User: How can a helical binder fit a site made mostly of loops, where charged side chains sit among cysteines and a few hydrophobic groups? The target is a transcription factor zinc-finger domain-containing protein from Pseudomonas, and the design is an 81-residue minibinder.

Target: MLMTLDCPRCQQGHIRPMRIISTQELIWVCEECEASWVSQNAISKNSFEDYGTVMESKGLKPLWSELEPQ

Starting binder: NEREREARRTIEEVRRTFERLGDGISERAVVAILATLRRLMNEFPGNAAVHREYRRVHRPARRKYDELLERRYAREARAAQ

The two are predicted to dock like this:
């Protein structure tokens, strides 16, 4: 069921849908370069934020342990 | 080209620094290393050669960052009790 998406920023990683455990929000994150998007449709080379920045803006710890696979 | 070669040199310097500082590296030093790597990813989108060099340093540096950050959060939680 899980679709693999190639990261347009780094071209080395796959983008995975993840769930933020504390908020239950979804986030799409590249496993290699940590580029992040709020939805699959938003994924592009020109419109990303880094995972750590996104989590800090939400007042959350910028740790991988804050996510679980969707 | 010249910008790409400079980026690869920068990544190599960062790698040597990370290795030299070893297991005793500070959180501030790891944050600086990760910030440098992030800037290079933003400057060279879609550049597989630069990203190949980047991931050799980023994976272990990110792992160390998470370890150090979890230690700091644990200390802060104890101090708040």
């Amino acid at each position: 069921m899980l679709m693999t998406l190639d990261c347009p920023r780094c071209q080395q990683g796959h983008i995975r849908p993840m769930r933020i455990i504390s908020t239950q929000e979804l986030i799409w994150v590249c496993e290699e370069c940590e580029a992040s998007w709020v939805s699959q449709n938003a994924i592009s080379k020109n419109s990303f934020e880094d995972y750590g920045t996104v989590m800090e803006s939400k007042g959350l710890k910028p740790l991988w342990s804050e996510l679980e696979p969707q | 080209n010249e910008r790409e070669r400079e980026a690869r040199r920068t990544i190599e310097e960062v790698r040597r620094t990370f290795e030299r500082l070893g297991d005793g590296i500070s959180e501030r030093a790891v944050v600086a290393i990760l910030a440098t790597l992030r800037r290079l990813m933003n400057e060279f989108p879609g550049n597989a050669a630069v990203h190949r060099e980047y991931r050799r340093v980023h994976r272990p540096a990110r792992r160390k960052y998470d370890e150090l950050l979890e230690r700091r959060y644990a200390r802060e939680a104890r101090a708040a009790q």

Model: It has to cover nonpolar surface while giving partners to the polar groups it takes out of water. The starting binder does this mainly with helix 3, helped by helix 2 and the loop between them. All structures and binding changes here are computed predictions, unconfirmed by measurement.

User: Does the binder mutation A48→M favour or disfavour binding?

Model: It is predicted to do neither. A48, in helix 3, only grazes target Q12, while the longer methionine rests against it. That extra contact brings no evident benefit, so the starting design remains the running best.

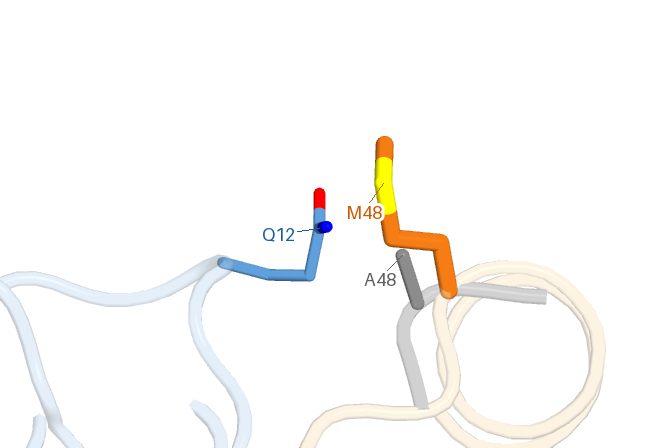
A48→M beside target Q12, with the old side chain gray, the new one orange and target residues blue. Here and below, any dashes link polar atoms that lie close in one sampled model; the text follows the consensus of the predictions, so the two can differ.

User: In which direction does Y73→E push binding?

Model: Downward, in the prediction. Y73 in helix 3 lays its ring against target K61 and L63. Glutamate could in principle pair with the lysine, but the variant has no reliable bound structure. Losing the ring's broad surface is a plausible cause, and tyrosine stays.

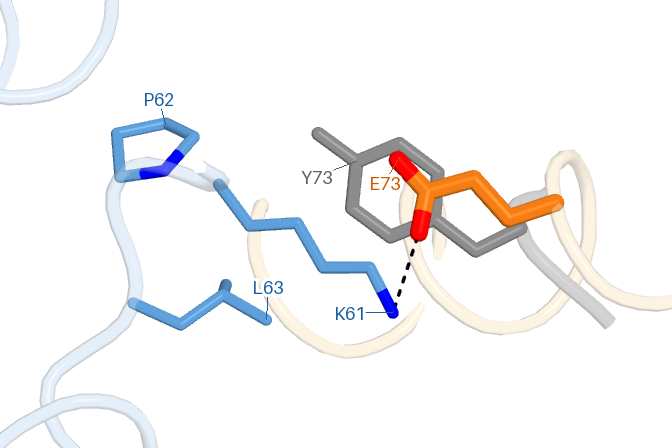
Y73→E with target K61, P62 and L63.

User: E70→Q would impair recognition of the target. True?

Model: True, predicted recognition is impaired. E70 in helix 3 lies against target L63, and the glutamine variant cannot be placed with confidence. The two side chains are similar in size, so charge may matter, though a leucine contact does not explain why. E70 is retained.

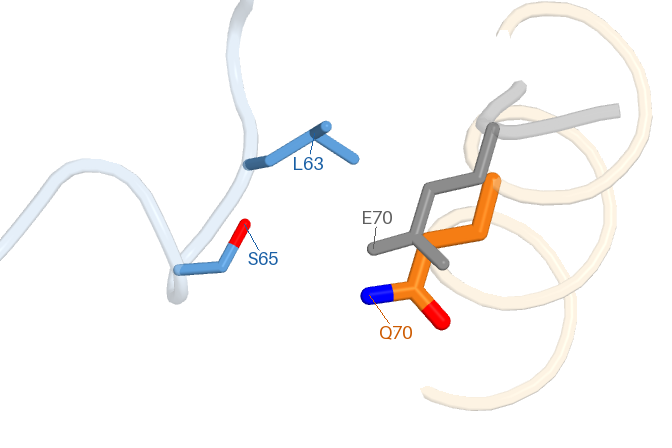
E70→Q with target L63 and S65.

User: Is the Y54→W variant a stronger binder?

Model: Yes, it is modelled as stronger. Tyrosine at this helix 3 position touches target C33. Tryptophan reaches both E32 and C33, and binder M41 also comes against C33. The larger ring probably covers this target loop more fully. This variant becomes the running best.

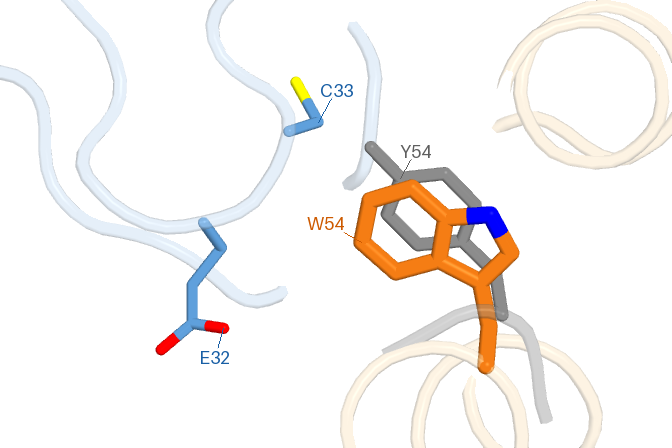
Y54→W with target E32 and C33.

User: What effect does R62→F have on recognition?

Model: Predicted recognition suffers greatly. From helix 3, R62 forms a salt bridge with target E34, hydrogen-bonds to the backbone of target P62, and lies against E34 and W64. Phenylalanine can make neither polar interaction, which likely explains why no dependable complex emerges. Arginine stays.

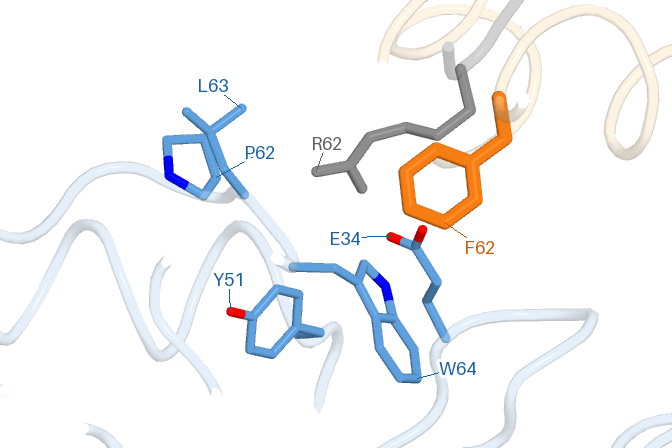
R62→F with target E34, Y51, P62, L63 and W64.

User: Would A48→G/H58→N hurt the binder's grip?

Model: Yes, the expected grip is far weaker, and the pair is dropped. Both sit in helix 3, where A48 brushes target Q12 and H58 touches and hydrogen-bonds to target E34. The variant's placement is uncertain. Glycine may loosen the helix, and asparagine may fall short of E34, but this step cannot separate the two.

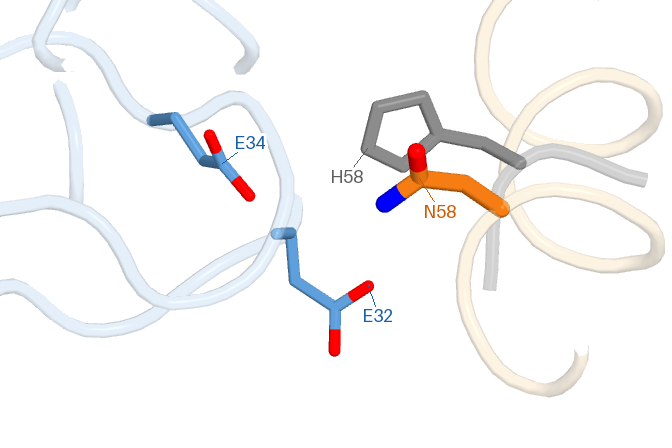
H58→N with target E32 and E34.

User: Does H51→Y/R62→F favour or disfavour binding?

Model: It strongly disfavours predicted binding and is set aside. H51 in helix 3 nestles against target C10, Q12 and E32, and there is no trustworthy structure to show what tyrosine does there. R62→F alone already causes a large loss, so this says little about H51→Y.

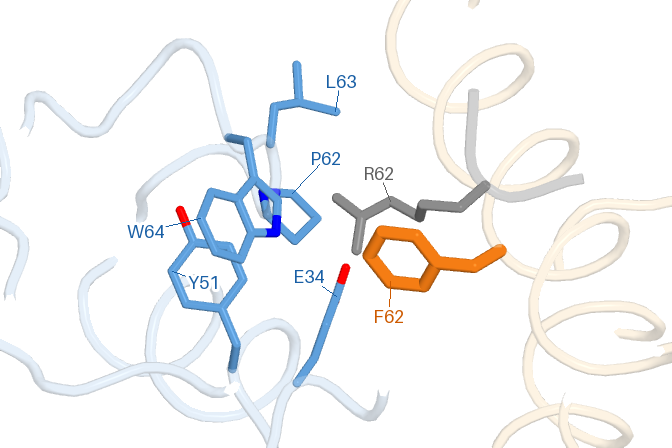
R62→F from the paired mutation, with target E34, Y51, P62, L63 and W64.

User: Which way does G24→R/L69→M push binding?

Model: Sharply upward, as computed. Binder position 24 lies in a loop and has no persistent target contact with either side chain. In helix 3, L69 touches target P62 and L63, whereas methionine touches only L63. Elsewhere, binder P45 gains contact with target R9. These shifts do not readily explain so large a gain, and neither mutation can take sole credit. Both join Y54→W in the running best.

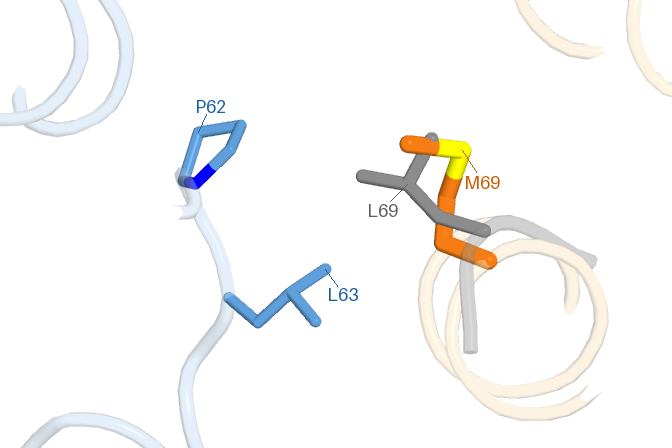
L69→M with target P62 and L63.

User: Does P45→A make a stronger binder?

Model: Yes, it is predicted to be much stronger. Proline and alanine both meet target R9 from the loop before helix 3, so the contact changes lie elsewhere. Binder H51 gains a hydrogen bond to target E32. Meanwhile, binder G46 loses its backbone hydrogen bond with target R9, binder M41 leaves target C10, and binder W54 leaves target C33. Removing proline's backbone constraint may let the loop settle more comfortably, despite those losses. Alanine is carried forward.

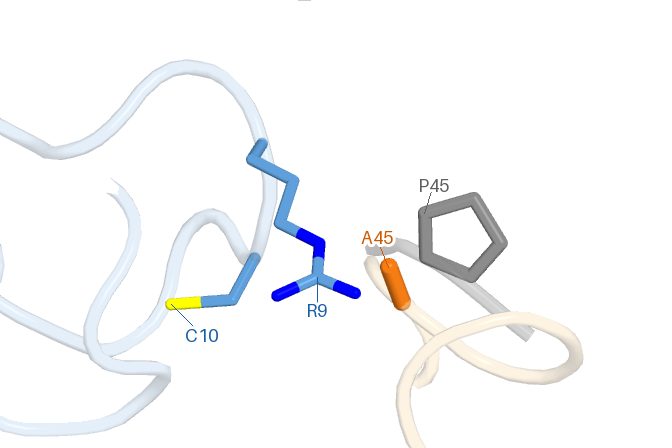
P45→A with target R9 and C10.

User: How does Y73→E affect recognition in this new running best?

Model: Modelled recognition suffers badly. Y73 still rests on target K61 and L63, and glutamate again leaves the binding arrangement unresolved. The intervening mutations apparently do not make the ring dispensable, so it stays.

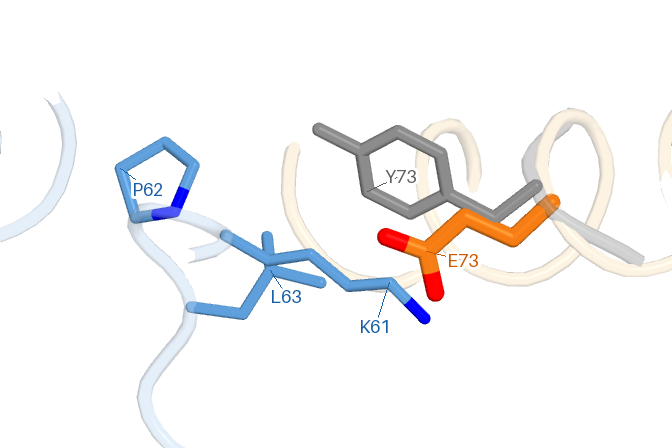
Y73→E laid onto the earlier design's pose, with target K61, P62 and L63.

User: Would R62→M/Y65→F weaken the binder's hold?

Model: Yes, the predicted hold is far weaker, with no clear bound structure, and neither mutation is kept. Methionine preserves some of R62's reach but cannot supply its salt bridge to target E34 or its hydrogen bond to target P62. Y65, also in helix 3, contacts target L63 and loses only its hydroxyl. The earlier R62→F result casts suspicion on position 62, although Y65→F may contribute.

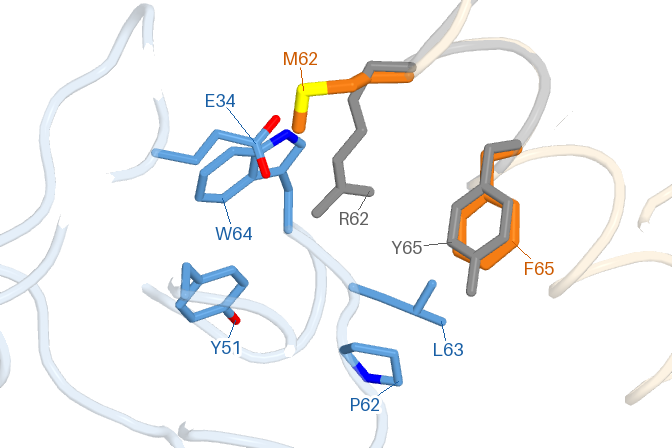
R62→M/Y65→F laid onto the earlier design's pose, with target E34, Y51, P62, L63 and W64.

User: True or false: Y73→V would impair recognition?

Model: True, and the computed loss is large. Valine is nonpolar, but it is short and its branching suits helices poorly. It probably cannot span target K61 and L63 as tyrosine does, though its own contacts are uncertain. The running best is unchanged.

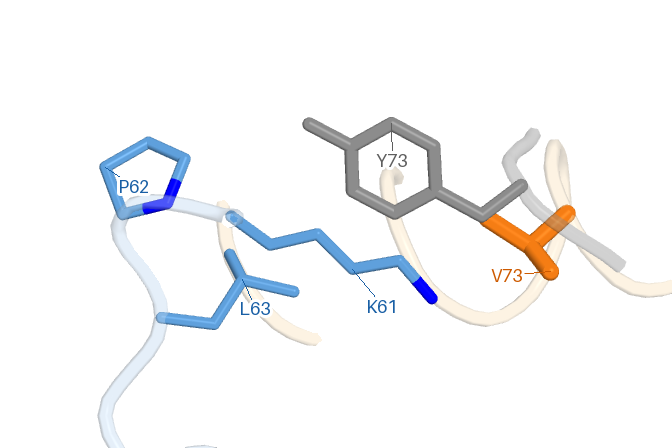
Y73→V laid onto the earlier design's pose, with target K61, P62 and L63.

User: Is A45→V a stronger binder?

Model: No, it is expected to be much weaker. Valine keeps alanine's contact with target R9 and adds C10, while binder H51 gains packing against target E32. Added contacts alone do not explain a loss. Since alanine outperforms both proline and valine, this loop may need a small residue that leaves its backbone freer. A45 stays.

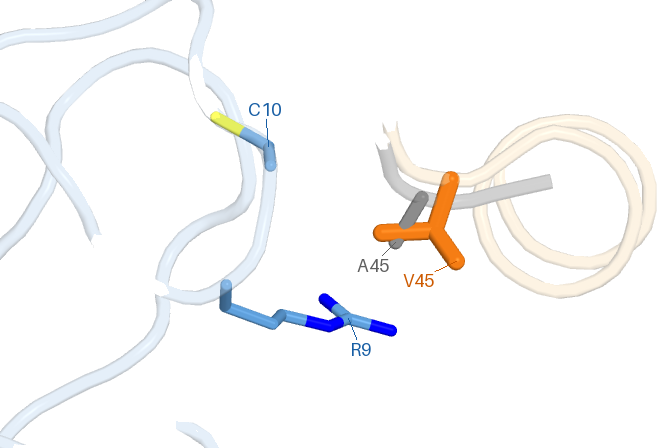
A45→V with target R9 and C10.

User: What does W54→L do to recognition?

Model: Predicted recognition falls steeply. Tryptophan leans on target E32, whereas leucine makes no lasting target contact. Binder H51 also loses its contact with target Q12 and its hydrogen bond to E32. Binder G46 trades its backbone hydrogen bond with target C10 for bonds to R9 and Q11, and binder A48 meets target Q11. A large ring seems to hold this region in position, consistent with tryptophan also beating tyrosine. W54 is retained.

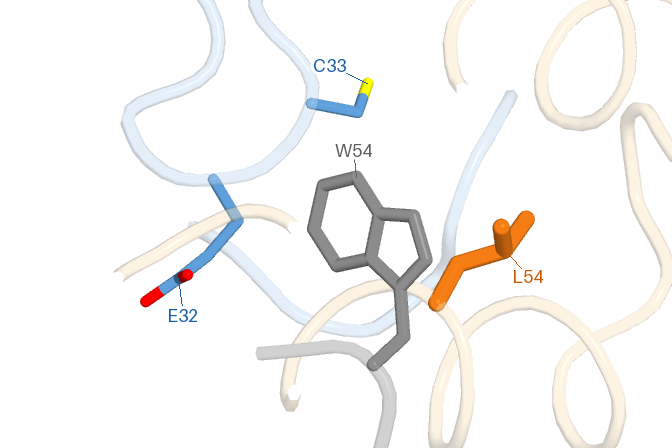
W54→L with target E32 and C33.

User: Would A45→D/D66→L hurt the grip?

Model: Yes, modelled binding weakens greatly, and no convincing complex results. Aspartate might pair with target R9, but it adds bulk and charge to a sensitive binder loop. D66 in helix 3 touches target L63 and hydrogen-bonds to the backbone of target W64, a bond leucine's side chain cannot make. Either mutation could be responsible, and both are discarded.

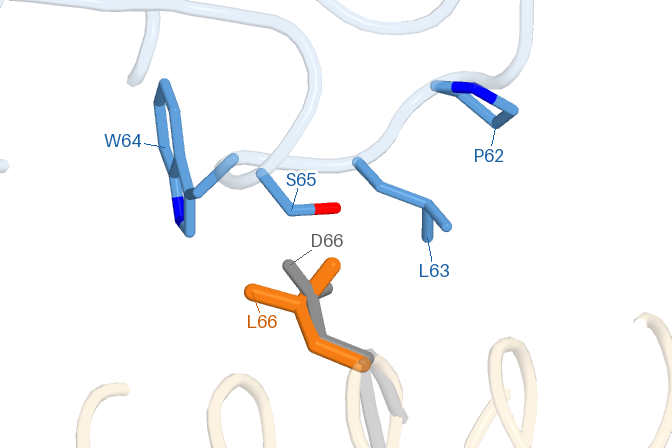
D66→L laid onto the earlier design's pose, with target P62, L63, W64 and S65.

User: Does Y73→L favour or disfavour binding?

Model: It is predicted to disfavour binding heavily, with no secure placement on the target. Leucine is hydrophobic and comfortable in helices, so those properties appear insufficient. Together with glutamate and valine, it suggests that target K61 and L63 suit tyrosine's long, flat side chain. Y73 stays.

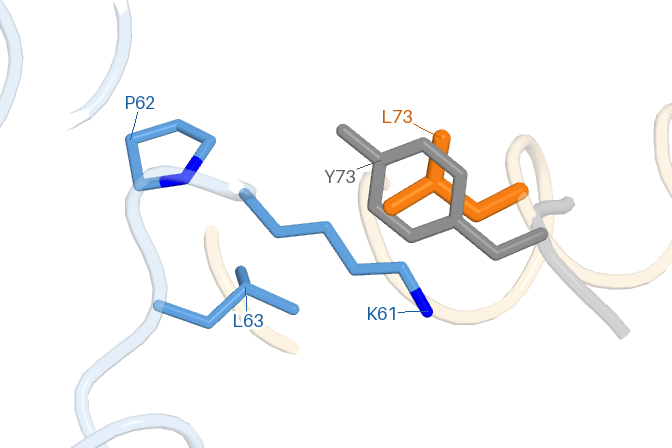
Y73→L with target K61, P62 and L63.

User: Which design is best overall?

Model: The one carrying G24→R/P45→A/Y54→W/L69→M. It is predicted to bind far better than the start, with a confidently modelled interface.

Its sequence: NEREREARRTIEEVRRTFERLGDRISERAVVAILATLRRLMNEFAGNAAVHREWRRVHRPARRKYDELMERRYAREARAAQ

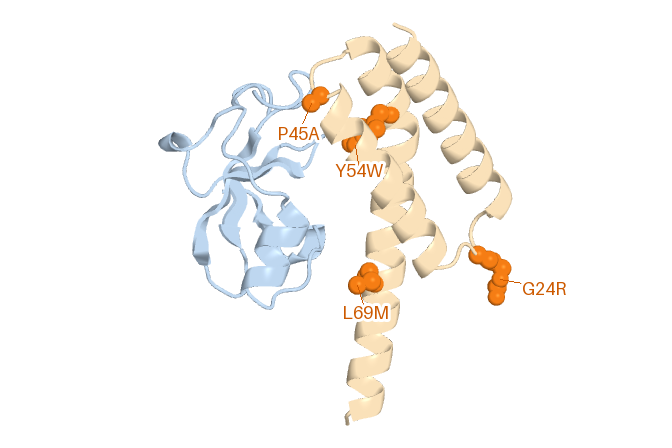
The final complex, with the target pale blue, the binder pale orange and the side chains that differ from the start as orange spheres.

User: What does this target want from a binder?

Model: The predictions favour a helix 3 that serves two neighbouring patches. At the acidic patch, binder R55 and R59 form salt bridges with target E32, while binder H51 hydrogen-bonds to it and W54 covers it with a large ring. Target E34 pairs with binder H58 and R62, and that arginine also bonds to the target backbone.

At the other patch, binder Y65, D66, M69, E70 and Y73 surround target L63. Tyrosine is preferred at 73, and the two acids add hydrogen bonds to the target's W64 backbone and to S65. In the binder's loop, a small alanine is favoured at 45, beside G46's backbone bond to target C10. Helix 2 adds R38, M41 and N42 against target D50, C33 and R9 respectively, although no step varies them. R24 and M69 are supported only as a pair.

The predictions argue against replacing R62 with a nonpolar residue, giving up the rings at 54 or 73, swapping E70 for glutamine, or putting proline or valine at 45.